# Mutating an antibody Fv against CspD

The target is the bacterial cold shock-like protein CspD.

Target sequence: MQTGKVKWFNNAKGFGFIIADEGPDEDLFAHYSAIQTDGYKSLKAGQLVKFETTPGPKGVHAVNIVPL

Starting Fv, numbered sequentially along each chain: VH: EVQLVESGGGLVQPGGSLRLSCAASGYTFSRYYMHWVRQAPGKGLEWVGMISPGDGKTRFNPNFKDRFTISADTSKNTAYLQMNSLRAEDTAVYYCATVILIAPLETYWGQGTLVTVSS VL: DIQMTQSPSSLSASVGDRVTITCKSSQSLDVSDDELSILAWYQQKPGKAPKLLIYWGSYLQSGVPSRFSGSGSGTDFTLTISSLQPEDFATYYCQQDWDRRWTFGQGTKVEIK

Predicted structure:
């Protein structure tokens, strides 16, 4: 797992972006279904996270997101 | 292995009530949303709603919010669909489904339970 | 509420044909800065639960044959089967999750001649 912080997250729609602490300076797509919390899946801007990345046709996205 | 098993379907008269159950196993039940989806005979899929079992929050298709409620019991790893004021148009197979997002993404559906609303 | 309209409602095709199915949403399903769209495609065979094929517009689900692909953005989306196989006889549904609610299209039945 790598670390980063939430750039923004729209709670009503359930998606946003993460910026990794290290690596390419690109935004990583984060969908609510990837959030590993009990209860309503949501993130806050600036929140620290652990996560993994998966490549895809539209770029790299975050999976297995664990709020810190 | 992840399993979802619906139960509680059957024959009910118009105006009646029925509670469906979705028993979940093989994953952390409280962590993933549970959805209810129905399919009338020969028709398409229709989302009923979902629950976040960890805090009980729900979202509904507006067509159902007046007559149906969704609940969960985390001690039993079971989600429920309570259906009231049933109509013939509610005749359908009812599925529960969950999305478990670990790499890779996995989706799981039960086999469905049939509800028949008829005199 | 977001509405999803599929076309055609049914089609017949031969093994080996290229098949396309379209889905139109009543509003954009795009994520703001990237080309991602919160749109999935499901396959359903008679008597079975639906099976996920494509998620987020163009991401192929694990174990799904590469002859399946998803494309499109905004309000217009396409599922393509590049070379139809006998096991592809099924009904196909698009589905949105852009607003934490699921909306399915009406379905497209694909029949093999």

Every structure and outcome below is computed, and none rests on a binding measurement.

## Step 1: heavy Y32R and light I38K

Combining heavy Y32R in CDR-H1 with light I38K in CDR-L1 is predicted to be severely damaging. Originally, heavy Tyr32 hydrogen-bonds to target Gln36, and light Ile38 lies against target Phe15 and Phe29. The mutant cannot be placed reliably on the target. Burying lysine against phenylalanines may be costly, but either mutation could be responsible.

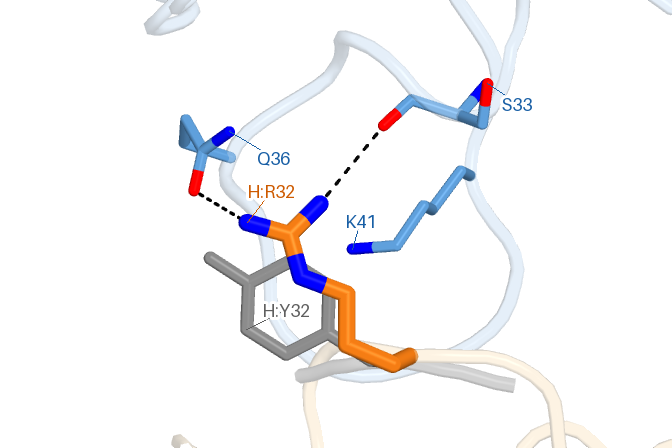
Heavy Y32R is shown with the old side chain gray, the new one orange, and target Ser33, Gln36 and Lys41 blue. Dashes in these pictures mark polar contacts in a single prediction; a bond that most other predictions lack is treated as absent in the text.

## Step 2: heavy Y33F

Heavy Y33F, in CDR-H1, is inferior to the starting design by the score. Phenylalanine still rests against target Tyr32 and Lys41 and adds Tyr40, but loses the hydrogen bond to the Lys41 backbone. The hydroxyl appears to be worth more than the added packing.

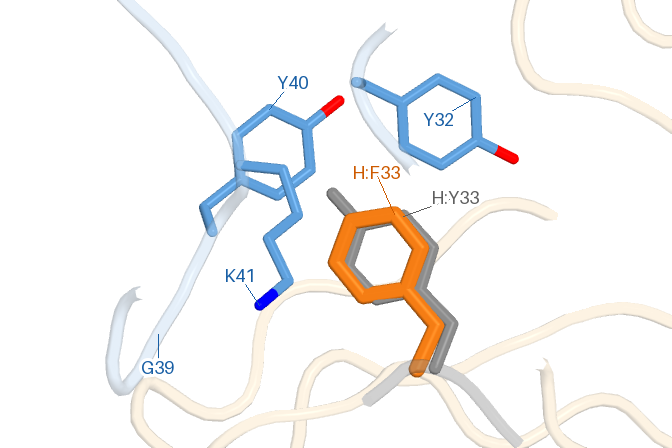
Heavy Y33F appears with target Tyr32, Tyr40 and Lys41.

## Step 3: light D97L

In CDR-L3, light D97L is predicted to be strongly deleterious. Aspartate touches and hydrogen-bonds to target Tyr32. Leucine's side chain cannot form that bond, a plausible cause, although the mutant yields no trustworthy complex to inspect.

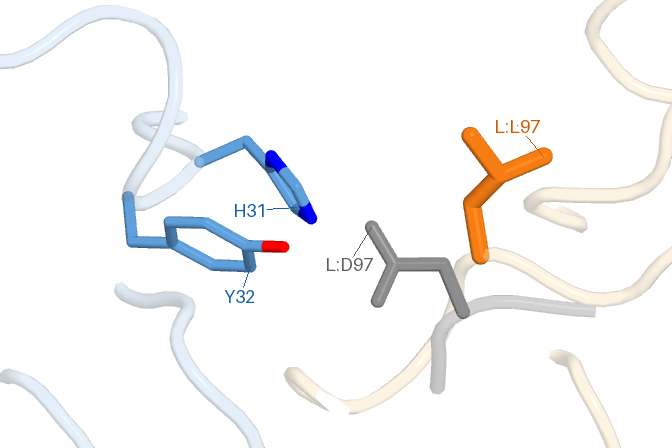
Light D97L is drawn with target His31 and Tyr32.

## Step 4: light W98Y

Light W98Y, also in CDR-L3, is predicted to be beneficial and becomes the running best. Tyrosine preserves tryptophan's packing against target Lys13 and Phe15 and adds a hydrogen bond to Lys13. This bond probably outweighs the loss of contact between light Arg100 and the same lysine.

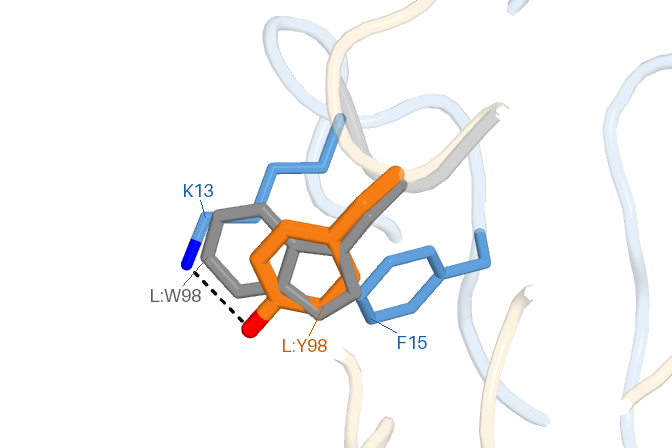
Light W98Y appears with target Lys13 and Phe15.

## Step 5: light R100F

Further along CDR-L3, light R100F is predicted to be deleterious. Arginine hydrogen-bonds to target Tyr40 and to the target backbone at Asn11 and Lys41. Phenylalanine retains the packing against target Gly14, Tyr32 and Tyr40 but none of those bonds, so it may keep the bulk without the polar compensation.

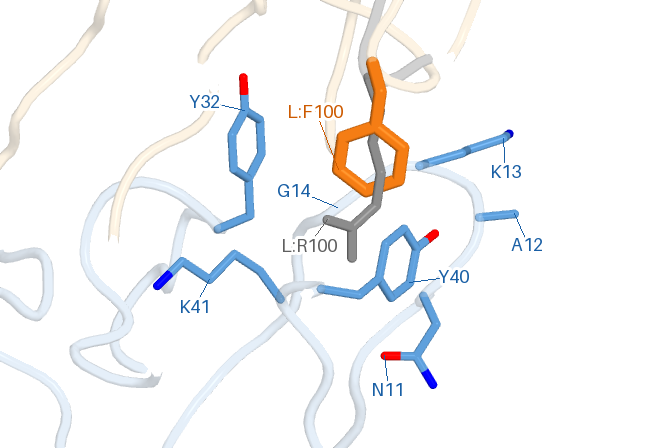
Light R100F is shown among target Asn11, Gly14, Tyr32, Tyr40 and Lys41.

## Step 6: light Y59K

By the score, light Y59K in CDR-L2 is inferior to the running best. Tyrosine covers target Gly56, Pro57, Lys58 and His61 and bonds to the target backbone at Gly59. Lysine keeps only the proline contact and bonds to the backbone of target Pro55. Despite new packing by neighbouring residues, this loop seems better served by a broad ring.

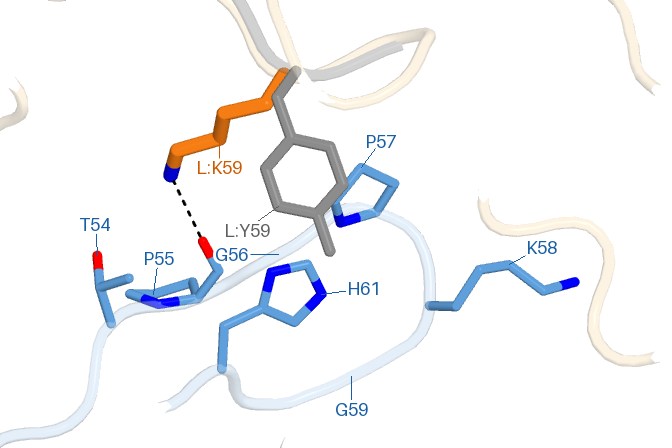
Light Y59K is drawn with target Thr54 through Gly59 and His61.

## Step 7: light R100S

Light R100S is predicted to be advantageous and joins light W98Y in the running best. Serine gives up arginine's contacts and hydrogen-bonds to the backbone of target Ala12 and Lys13. Heavy Ser52 and Arg59 also gain contacts with target Tyr40. Since phenylalanine fares worse than arginine, the advantage may come from a smaller residue letting the target settle against the heavy chain.

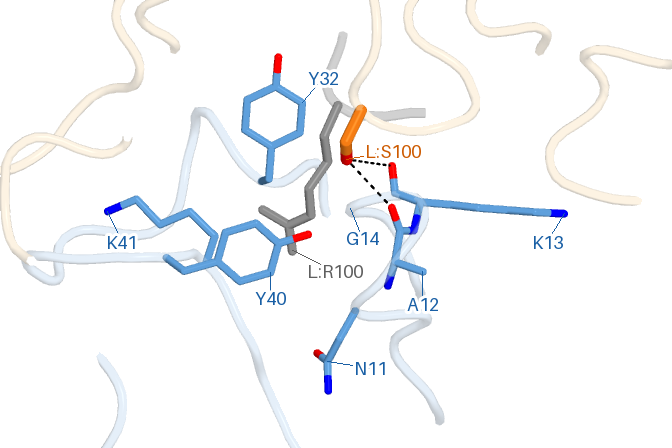
Light R100S appears among target Ala12, Lys13, Tyr32 and Tyr40.

## Step 8: heavy I102Y

Heavy I102Y, in CDR-H3, is predicted to be neutral and is not retained. Isoleucine only grazes target Val63 and Asn64, and tyrosine finds no lasting partner. Heavy Ala103 gains contact with target Thr54, without evident benefit.

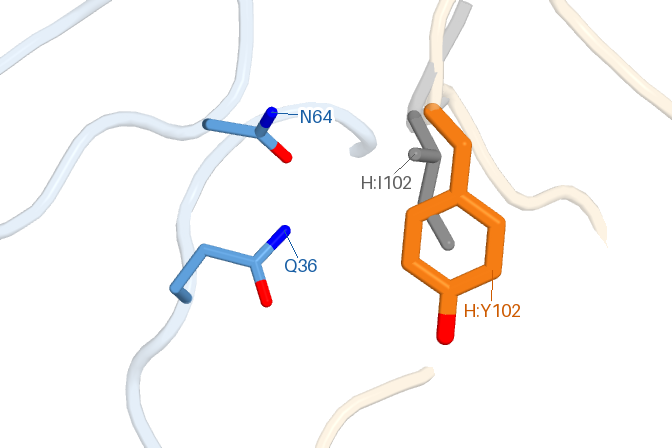
Heavy I102Y is shown with target Gln36 and Asn64.

## Step 9: heavy I102L

Heavy I102L is predicted to be tolerated without gain, so the running best stands. Leucine brushes target Gln36 and Asn64, remaining as marginal as isoleucine, while light Glu35 gains a salt bridge to target Lys58. Heavy position 102 apparently contributes little through its side chain.

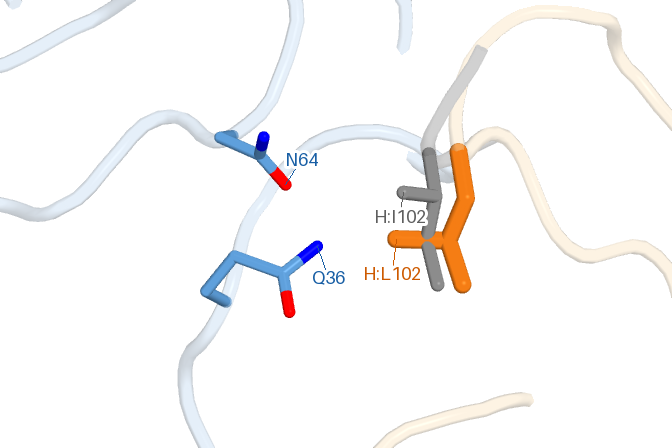
Heavy I102L is drawn with target Gln36 and Asn64.

## Step 10: light D99W

Light D99W, in CDR-L3, is far inferior by the score. Aspartate scarcely reaches target Ala12 and Lys13, whereas tryptophan presses against them. However, light Tyr98 loses its hydrogen bond to target Lys13, and light Ser100 its bond to target Ala12. The large ring may gain packing at the expense of its neighbours' polar geometry.

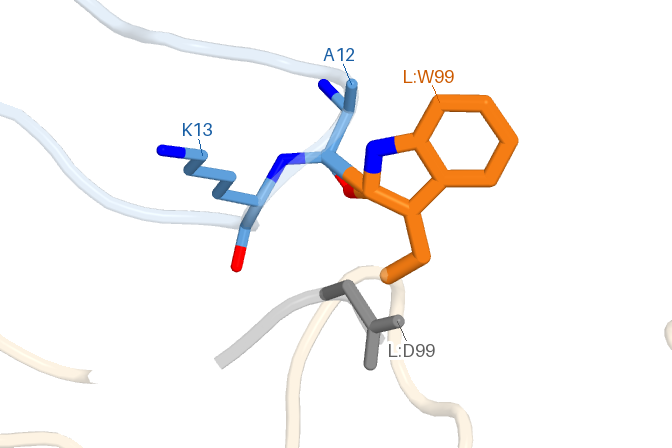
Light D99W appears with target Ala12 and Lys13.

## Step 11: light S32E and light L36I

Together, the CDR-L1 mutations light S32E and L36I are predicted to be damaging. Glutamate loses serine's faint contact with target Phe17. Isoleucine keeps leucine's contact with target Phe29 and adds Lys58, while heavy Arg59 stops packing against target Tyr40. These mixed changes do not clearly explain the result or single out either mutation.

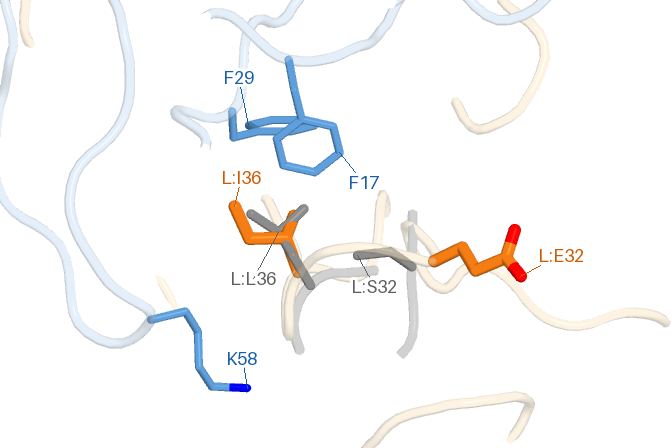
Light S32E and L36I are shown with target Phe17, Phe29 and Lys58.

## Step 12: heavy R31P

In CDR-H1, heavy R31P is predicted to be highly deleterious. Arginine lies against and hydrogen-bonds to target Gln36, while its backbone bonds to target Lys41. No dependable binding arrangement emerges for the mutant. Proline removes the long polar side chain and constrains the backbone, either of which could disrupt this loop's fit.

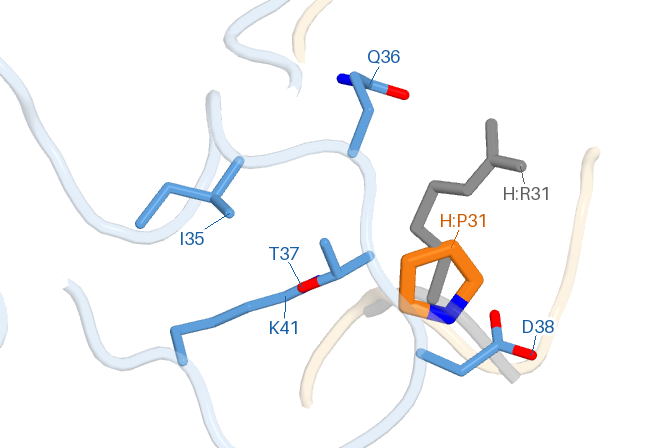
Heavy R31P is overlaid on the earlier design's pose beside target Gln36, Asp38 and Lys41.

## Step 13: light S32E and light S100R

Pairing light S32E with light S100R is inferior by the score. Glutamate skims target Trp8 instead of Phe17. Arginine trades serine's bonds for its former network, and heavy Tyr33, Ser52 and Arg59 lose contacts with target Tyr40. This roughly reverses step 7, although glutamate may share the blame.

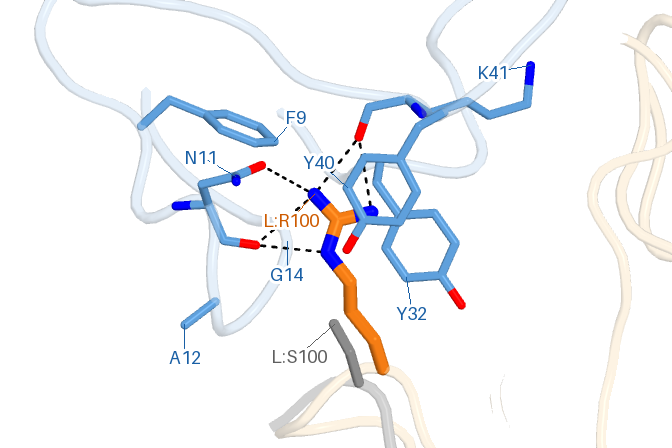
Light S100R is drawn among target Asn11, Tyr32, Tyr40 and Lys41.

## Step 14: heavy Y32F and light S100L

Heavy Y32F with light S100L is superior by the score, and both enter the running best. Phenylalanine loses tyrosine's hydrogen bond to target Gln36 and meets the target only lightly. Leucine exchanges serine's hydrogen bonds for packing against target Lys13, Tyr32 and Tyr40, whose rings plausibly suit a compact hydrophobic partner. Heavy Ser30 and Arg31 also gain bonds to the target backbone. Neither mutation can be credited alone.

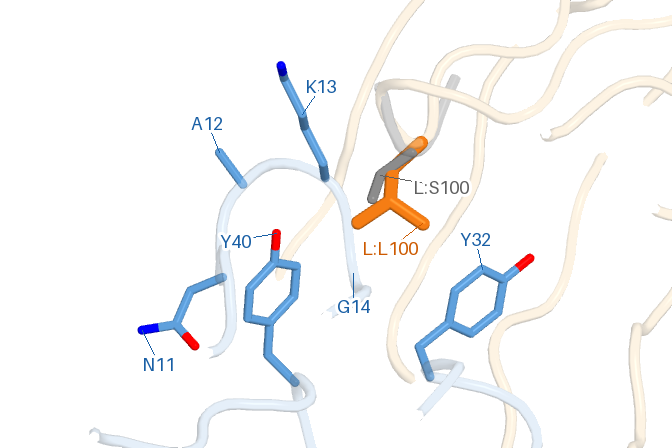
Light S100L appears among target Ala12, Lys13, Tyr32 and Tyr40.

## Step 15: heavy Y33F

On this background, heavy Y33F is predicted to be severely damaging. The ring still contacts target Tyr32, Tyr40 and Lys41, but the bond to the Lys41 backbone disappears, as do the new bonds from heavy Ser30 and Arg31. Together with step 2, this suggests that the hydroxyl helps anchor CDR-H1.

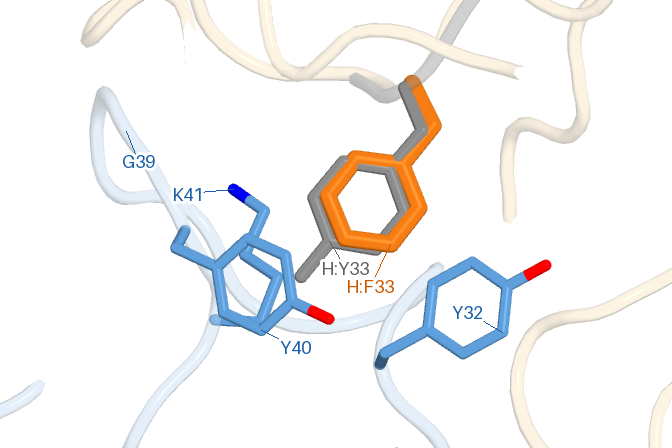
Heavy Y33F is shown with target Tyr32, Gly39, Tyr40 and Lys41.

## Step 16: heavy Y33Q and heavy R59Y

Heavy Y33Q combined with heavy R59Y, in CDR-H2, is far inferior by the score. Of the former ring's partners, glutamine keeps only target Tyr32. Heavy Arg59 hydrogen-bonds to target Tyr40 and the Ala12 backbone, whereas its replacement makes no stable contact. Either loss could account for the decline.

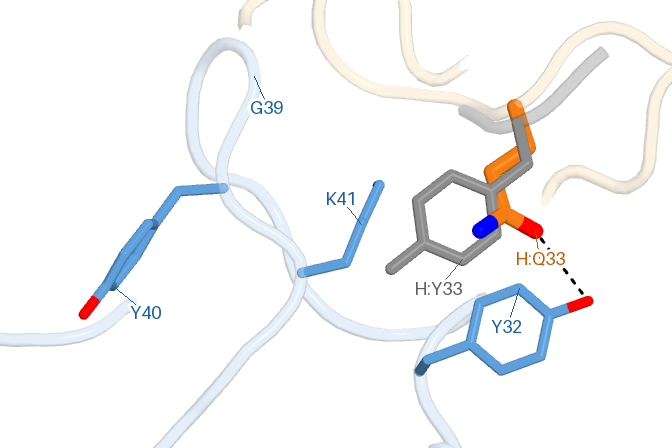
Heavy Y33Q is drawn with target Tyr32, Tyr40 and Lys41.

## Step 17: light L100R

Light L100R is predicted to be strongly deleterious. Arginine regains its hydrogen bonds but lacks leucine's packing against target Lys13. Heavy Tyr33 loses contact with target Tyr40, and heavy Ser30 and Arg31 lose bonds to the target backbone, suggesting that arginine unsettles CDR-H1. This step isolates leucine's advantage over arginine, though not over serine.

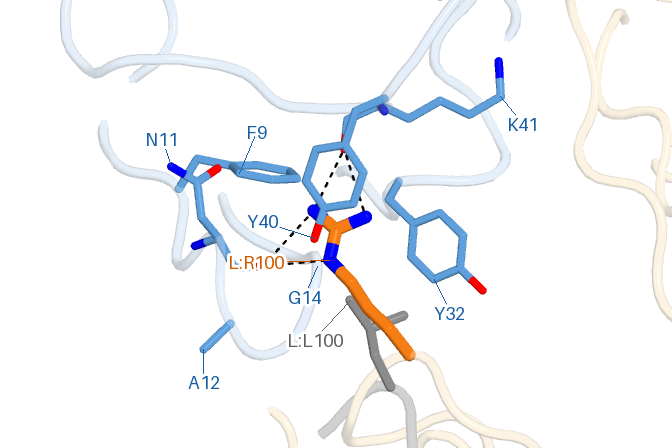
Light L100R appears among target Asn11, Tyr32, Tyr40 and Lys41.

## Heavy Y32F, light W98Y and light R100L together

The overall best design comes from step 14. It carries these three mutations and is far superior to the start by the score.

Final sequence: VH: EVQLVESGGGLVQPGGSLRLSCAASGYTFSRFYMHWVRQAPGKGLEWVGMISPGDGKTRFNPNFKDRFTISADTSKNTAYLQMNSLRAEDTAVYYCATVILIAPLETYWGQGTLVTVSS VL: DIQMTQSPSSLSASVGDRVTITCKSSQSLDVSDDELSILAWYQQKPGKAPKLLIYWGSYLQSGVPSRFSGSGSGTDFTLTISSLQPEDFATYYCQQDYDLRWTFGQGTKVEIK

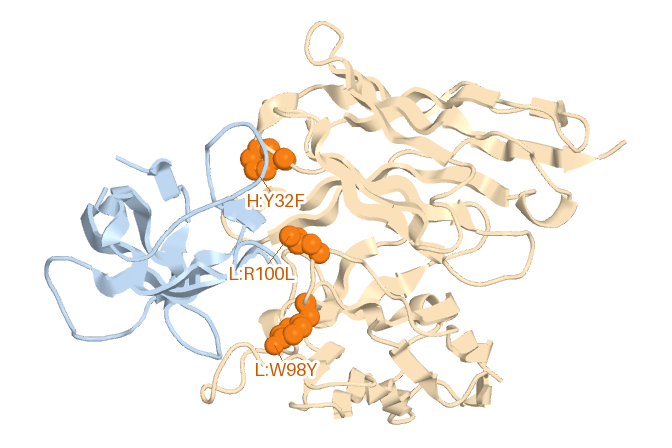
The final complex shows the target in pale blue, the binder in pale orange and the mutated side chains as orange spheres.

The predictions favor a binder that surrounds target Tyr32, Tyr40 and Lys41 with both chains. Heavy position 33 calls for tyrosine, with its ring and hydroxyl, and light position 97 prefers hydrogen-bonding aspartate to leucine. Light position 98 favors tyrosine beside target Lys13, while light position 100 does better with leucine or serine than with larger arginine or phenylalanine.

Elsewhere, they favor keeping heavy Arg31 against target Gln36 and aromatic light Tyr59 against the loop around target Pro57. Hydrophobic light Val31, Leu36, Ile38 and Trp56 cover the target's phenylalanine-rich face in the model, although none is tested alone.

The changes to avoid are proline at heavy 31, lysine at light 59, tryptophan at light 99 and possibly charge at light 38. Added contacts at one position are a poor guide to predicted binding when they cost hydrogen bonds nearby.